Q: Which surface of the target does this binder cover? The target is a hemerythrin family protein from Eubacteriales, and the binder is a 65-residue minibinder.

Target: MIIKWRDEFSCYDKTIDEQHKKLIDLINEINDLTQYDDHIDRYDNIVEVFNELIEYSKYHFSHEEALFEEHGYDTFNTKVQIGQHKSFVDQVSAIDLNDLDENQSETLESILDFLSTWLEQHILGIDKKFGDFLREKHEKQL

Starting binder: SPMVEYMIVQAVNLYLNGIITERQARAILDRIEAGDISGEDKETLRKARELVSIYGDAMRRYANR

Structure prediction before any mutation:
């Protein structure tokens, strides 16, 4: 397990937090699979979970971007976050897992380090700012 | 201006994507601010500096555990 959920990750929104936990679970699943033998079944499972991570990321980002518009989130922060979402999807979609045969362990380790670092930085630095906005908006409506 | 806003957003995204360092991002923002910019552009710069600070502080806390 390379990412453990912590309370500081909470964006104060149940749906966003559940989606972040799902992304963490997918990354941890890939990490667990890389610790087994280099059988073709294990490799196919890694590719499958990696593709699931990509698709779930797109789903999650679409949900956040819809919330930005629904709640009138700040235009500058919206543009930055949309750019971050696109950059992540582009980068992970460009990873060619078929080139893992020579330095597979180091390449997979680098990919997992990127995924885990990106997700934690994104949640703590950017998504949490949106979470604070939502919490403040709800408090004003009380 | 749309061009100045674009440059600010791009500088922040380069930092957040790990392409440039926090210091490099601030230097770019400083250079934009030194140019001929509007009050709206100054507000966008303030938001950008705040985001860079929040992100940098979060990353330093992450690195320290």
């Amino acid at each position: 397990m390379i990412i453990k959920w912590r309370d500081e990750f909470s964006c104060y929104d149940k749906t966003i937090d559940e989606q972040h936990k799902k992304l963490i679970d997918l990354i941890n699943e890939i990490n667990d699979l890389t610790q087994y033998d280099d059988h073709i079944d294990r490799y196919d499972n890694i590719v499958e979970v990696f593709n699931e991570l990509i698709e779930y990321s797109k789903y999650h980002f679409s949900h956040e971007e819809a919330l930005f518009e629904e709640h009138g989130y700040d235009t500058f922060n919206t543009k930055v976050q949309i750019g971050q979402h696109k950059s992540f999807v582009d980068q992970v979609s460009a990873i060619d897992l078929n080139d893992l045969d020579e330095n597979q362990s180091e390449t997979l380790e680098s990919i997992l380090d990127f995924l885990s670092t990106w997700l934690e930085q994104h949640i703590l630095g950017i998504d949490k700012k949106f979470g604070d906005f939502l919490r403040e908006k709800h408090e004003k409506q009380l | 201006s749309p061009m100045v806003e674009y440059m600010i957003v791009q500088a922040v995204n380069l930092y957040l994507n790990g392409i440039i360092t926090e210091r490099q991002a601030r230097a770019i923002l400083d250079r934009i601010e030194a140019g001929d910019i509007s009050g709206e552009d100054k507000e966008t710069l303030r938001k950008a500096r705040e985001l860079v600070s929040i992100y940098g502080d979060a990353m330093r806390r992450y690195a320290n555990r």

A: A mostly helical face. Binder helix 1 lies along the target from F76 to S87, while helix 3 reaches from target D74 and F76 across to the stretch from E120 to K129. Nothing here is measured in a lab: structures and outcomes alike are computed. Each design is compared with the template, the best design so far.

Q: How should the design with K47R and M59I rank against the starting template?

A: Below it, by prediction. Binder R47 keeps the salt bridge to target D74, and I59 still meets target Q121. Binder Y62 gains a contact with target E8 but loses its hydrogen bond to E120. Neither mutation can be blamed alone.

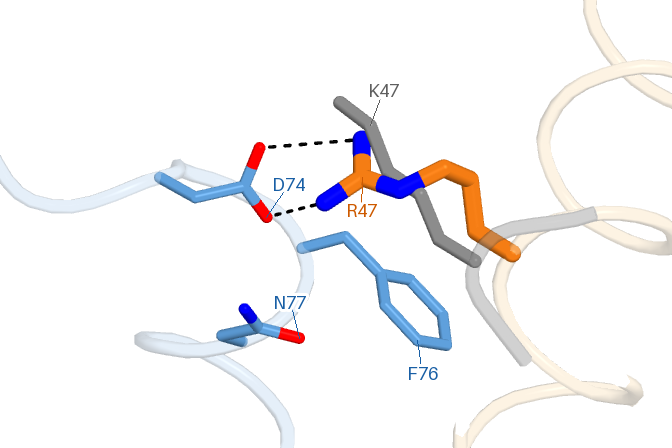
K47R beside target D74, F76 and N77, with the old side chain gray, the new one orange and target residues blue. The close-ups each come from a single predicted structure, whose polar contacts are dashed; the text counts only contacts that most of the models share.

Q: What does R65D do to the strength of the complex?

A: Nothing notable is predicted. The arginine pairs with target E120 but sits near the positive R6. Aspartate gives up both attraction and repulsion, which may cancel. Binder Y62 again loses its hydrogen bond, so that bond seems dispensable.

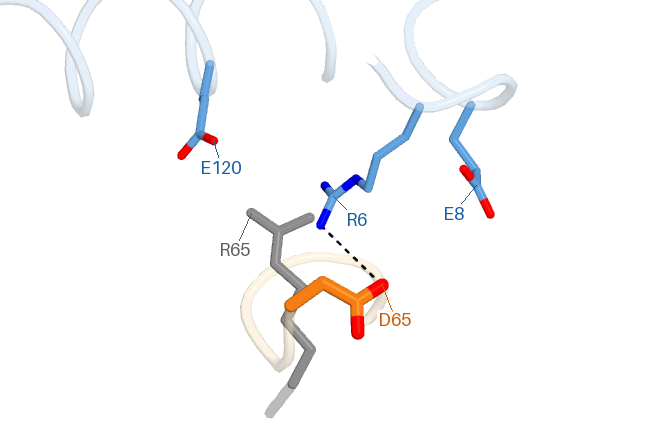
R65D with target R6, E8 and E120.

Q: What does A48L do to affinity?

A: It sharply reduces predicted affinity. Binder A48, on helix 3, rests against target F76, and with leucine the binder cannot be placed reliably. There is probably too little room for the larger side chain.

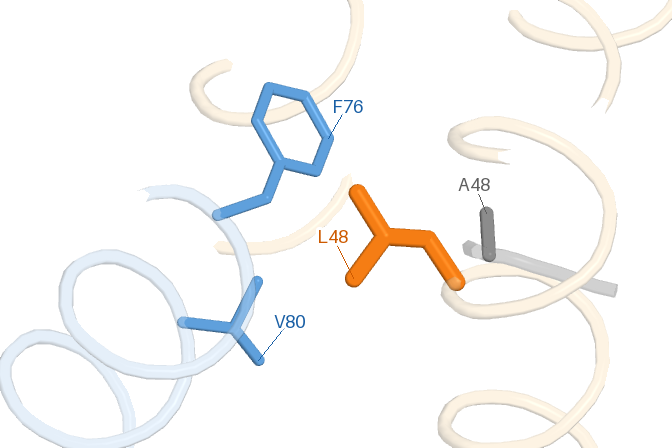
A48L with target F76 and V80.

Q: After N17L, how well does the binder bind?

A: Less well, the prediction suggests. On helix 1, N17 hydrogen-bonds to target Q84 and S87. Leucine's side chain cannot, and only grazes them and Q91.

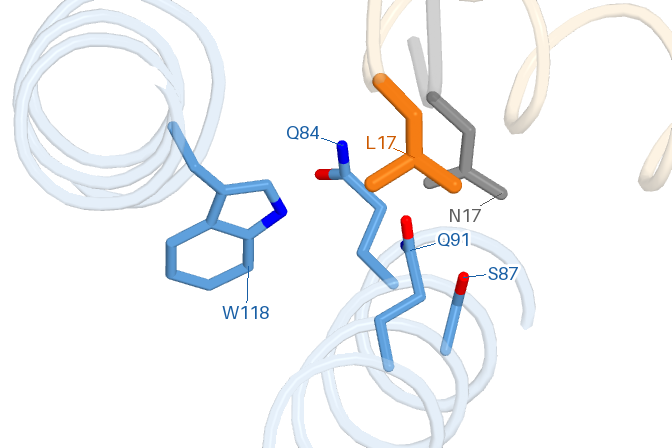
N17L with target Q84, S87, Q91 and W118.

Q: Weaker or stronger with N17I?

A: Weaker, as modelled. Isoleucine forfeits the same hydrogen bonds, suggesting that this spot prefers a polar partner. Elsewhere, binder I54 reaches target K129, and binder Y55 leaves target G125.

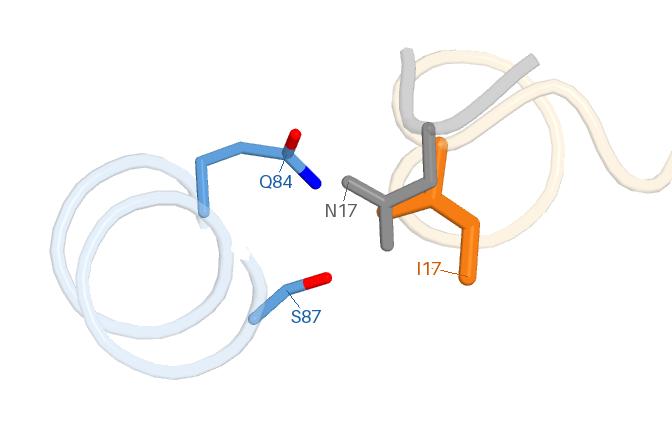
N17I with target Q84 and S87.

Q: Do N13L and E50N together raise, lower or preserve binding?

A: They raise predicted binding greatly, and this becomes the template. Binder position 13 trades a hydrogen bond to target Q84 for packing against V80, G83 and Q84, plausibly extending the nonpolar face of helix 1. On helix 3, position 50 swaps its salt bridge to target K129 for a hydrogen bond. Binder N17 also loses its bond to target Q84. The credit belongs to the pair.

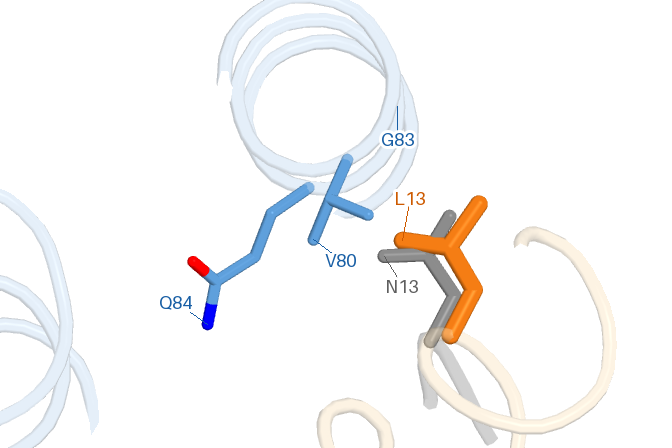
N13L with target V80, G83 and Q84.

Q: Where should the design with E5K and L51M rank?

A: Far below the template, with no dependable predicted placement. Binder E5 forms a salt bridge with target K79, which lysine would probably repel. Binder L51 nestles against target V80 and I126, where methionine may fit differently. Either or both could be responsible.

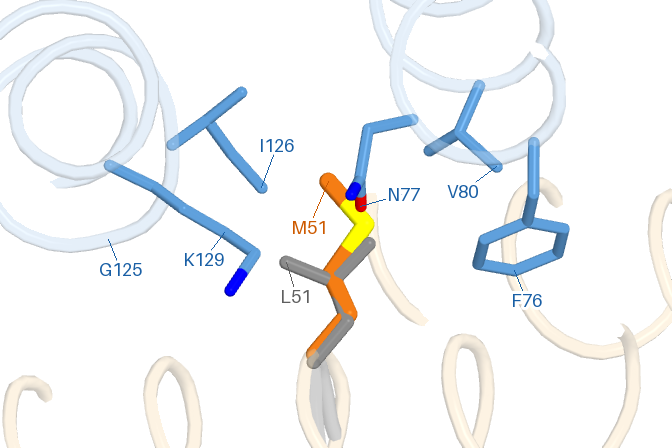
L51M, laid onto the earlier design's pose, with target F76, V80, I126 and K129.

Q: What does Y55H do to the strength of the complex?

A: It weakens the modelled complex. On helix 3, histidine stays against target G125 and I126 but loses tyrosine's hydrogen bond and packing with Q121, which may matter in this template.

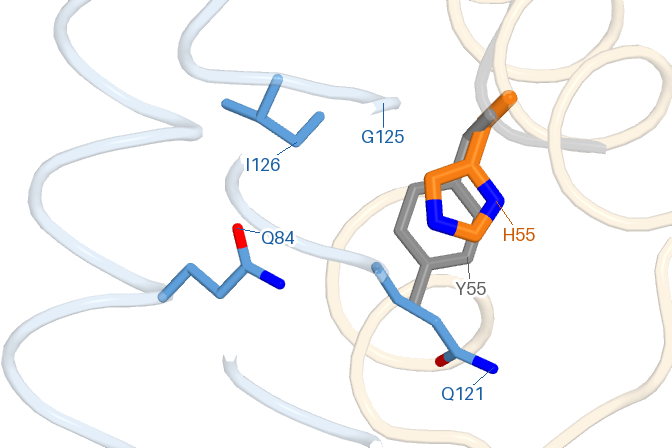
Y55H with target Q84, Q121, G125 and I126.

Q: What do E5D and L13F do to affinity?

A: They reduce computed affinity greatly. The shorter D5 keeps the salt bridge to target K79 but not the packing. F13 meets target G83 and S87, leaving V80 and Q84, and binder N17 loses its bond to target S87. The ring may crowd its neighbor, but the two mutations' effects cannot be separated.

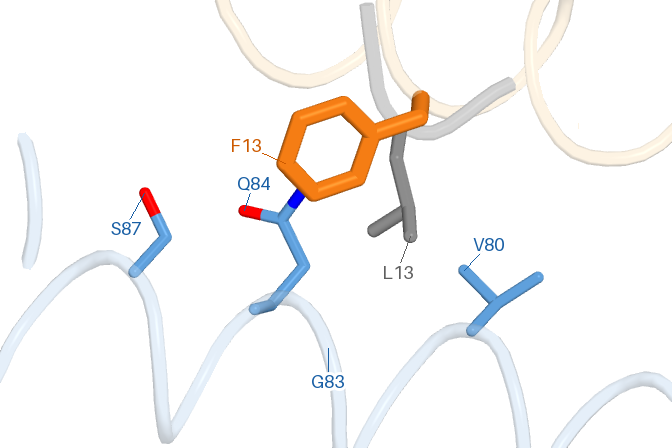
L13F with target V80, G83, Q84 and S87.

Q: How well does the binder bind after L51S?

A: Much less well, by prediction. Leucine's contacts with target V80 and I126 vanish, serine finds no lasting partner, and the binder sits differently. This suggests that L51 is a hydrophobic anchor.

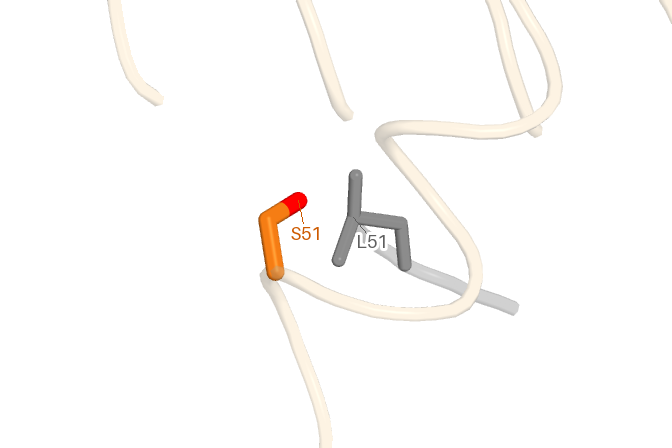
L51S, with the old binder laid onto the new pose and no target residue close enough to draw.

Q: Is binding weaker or stronger with M59F?

A: It is expected to be weaker. Either side chain meets target Q121, but binder L51 and Y55 both lose touch with target I126. The rigid ring may nudge helix 3 away.

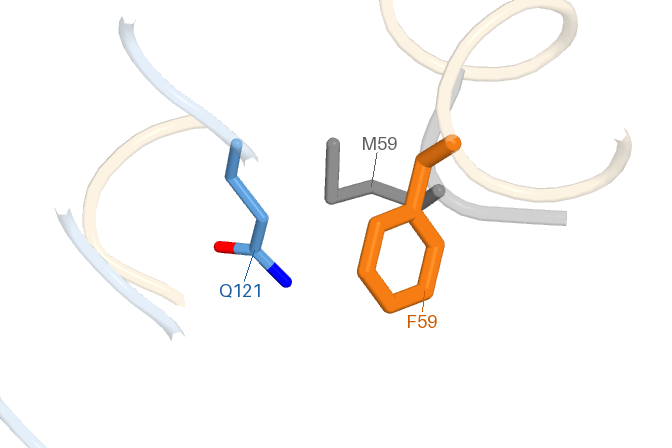
M59F with target Q121.

Q: Does I8L raise, lower or preserve binding?

A: It raises predicted binding and joins the template. Both isomers lean on target F76 from helix 1, but contacts on helix 3 shift: binder L51 gains target N77 and loses I126, while binder I54 replaces Y55 against target G125. Leucine's different branching may let the helices settle better.

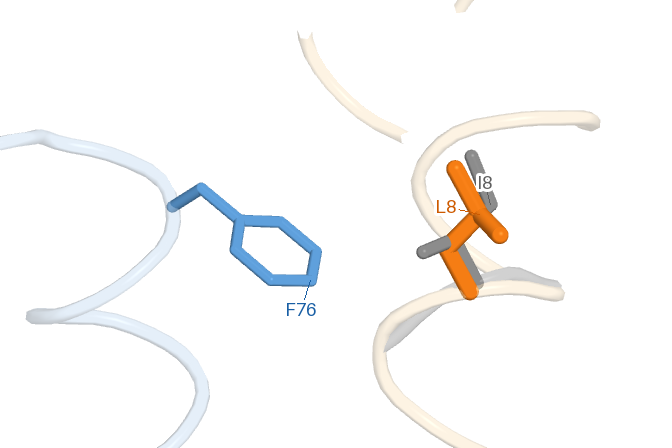
I8L with target F76.

Q: How should Y55H rank against this template?

A: Above it in the prediction, so H55 is carried forward. Tyrosine's hydrogen bond to target Q121 and packing with Q121 and I126 give way to a faint brush with Q121, which does not explain a gain. The same mutation hurts without I8L, so its effect apparently depends on how the rest of the binder sits.

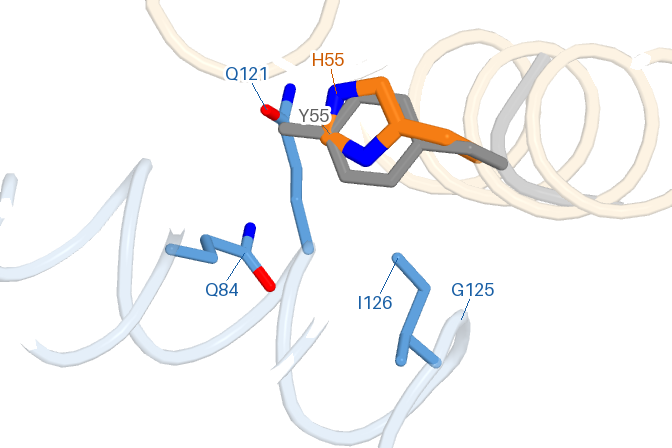
Y55H with target Q84, Q121, G125 and I126.

Q: What do L13Q and N17S do to the strength of the complex?

A: Nothing notable, as computed, and the template stays. Q13 still lies against target V80 and G83, and adds hydrogen bonds to Q84 and the V80 backbone. S17 bonds to target Q84 instead of S87. The new polar contacts may make up for the lost leucine.

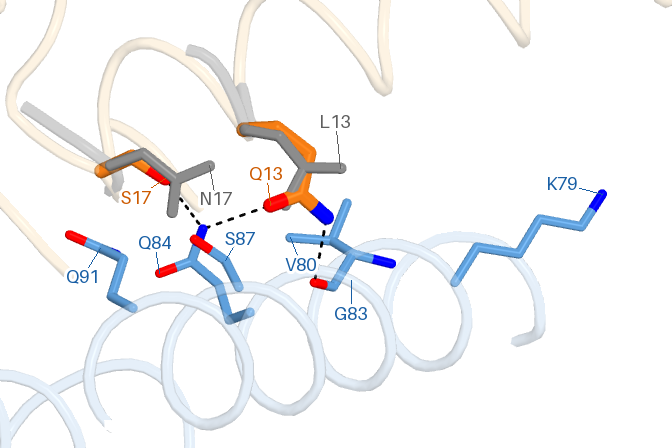
L13Q and N17S with target V80, G83, Q84 and S87.

Q: What happens to affinity with E5Y and L8I?

A: Predicted affinity falls steeply. Y5 touches target F76 and K79 but cannot form the salt bridge, and binder V9 loses target V80. L8I also undoes a favorable mutation, so the lost charge may be only part of the cause.

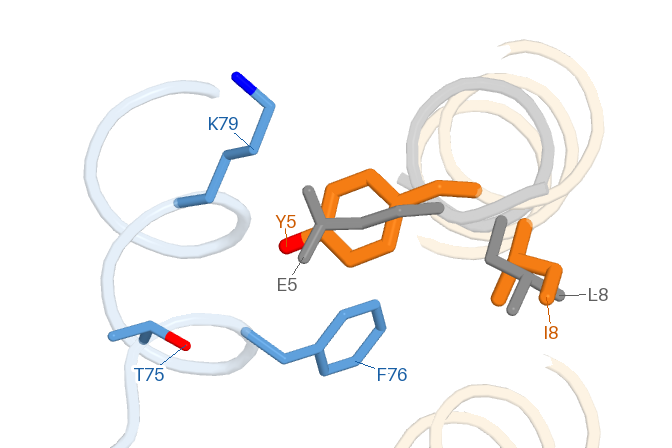
E5Y and L8I with target T75, F76 and K79.

Q: After L16N, how well does the binder bind?

A: Far less well, according to the prediction. On helix 1, L16 spans target Q84 and I126. Asparagine hydrogen-bonds to Q84 but loses I126, and the binder shifts position. A polar bond seems a poor substitute for this nonpolar bridge.

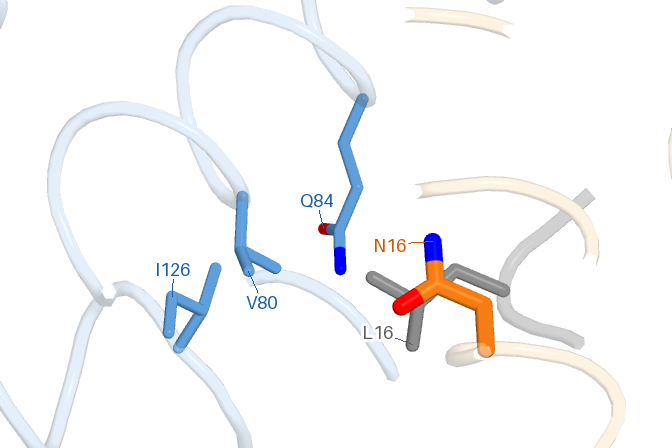
L16N with target V80, Q84 and I126.

Q: Weaker or stronger with N17Y?

A: Weaker, as modelled. Tyrosine bonds to the backbone of target G83 and rests against S87, but loses the hydrogen bond to S87. Like the leucine and isoleucine designs, this suggests that a small polar side chain fits best.

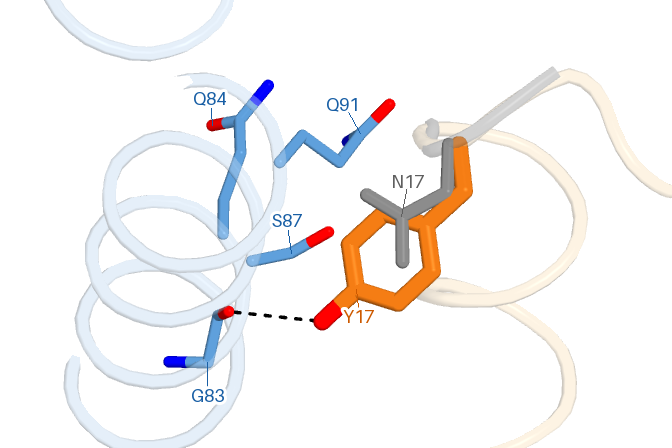
N17Y with target G83, Q84, S87 and Q91.

Q: Which design is best overall?

A: The one carrying I8L, N13L, E50N and Y55H. It is predicted to bind far better than the start, and its interface is modelled with confidence.

Its sequence: SPMVEYMLVQAVLLYLNGIITERQARAILDRIEAGDISGEDKETLRKARNLVSIHGDAMRRYANR

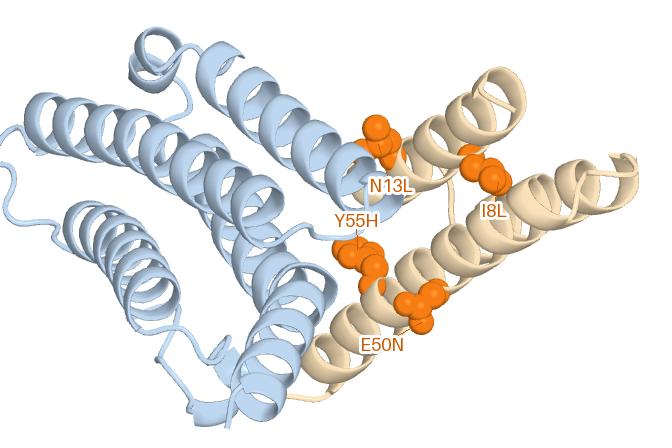
The whole final complex, with the target pale blue, the binder pale orange and the side chains that differ from the start as orange spheres.

Q: What does this target want from a binder?

A: The predictions favor a largely nonpolar center over target F76, V80 and I126, with leucines at binder positions 8, 16 and 51 and a small alanine at 48. Leucine serves at 13 alongside N50, as does glutamine when paired with S17.

Around that center, they favor binder E5 facing target K79, a small hydrogen-bonding residue at binder position 17, and methionine over phenylalanine at 59. Position 65 tolerates either charge, while histidine beats tyrosine at 55 only with L8 present. They disfavor bulk at 48, small polar residues at 16 or 51, and hydrophobic or aromatic residues at 17. Every design replacing E5 also fares far worse, though each carries a second mutation.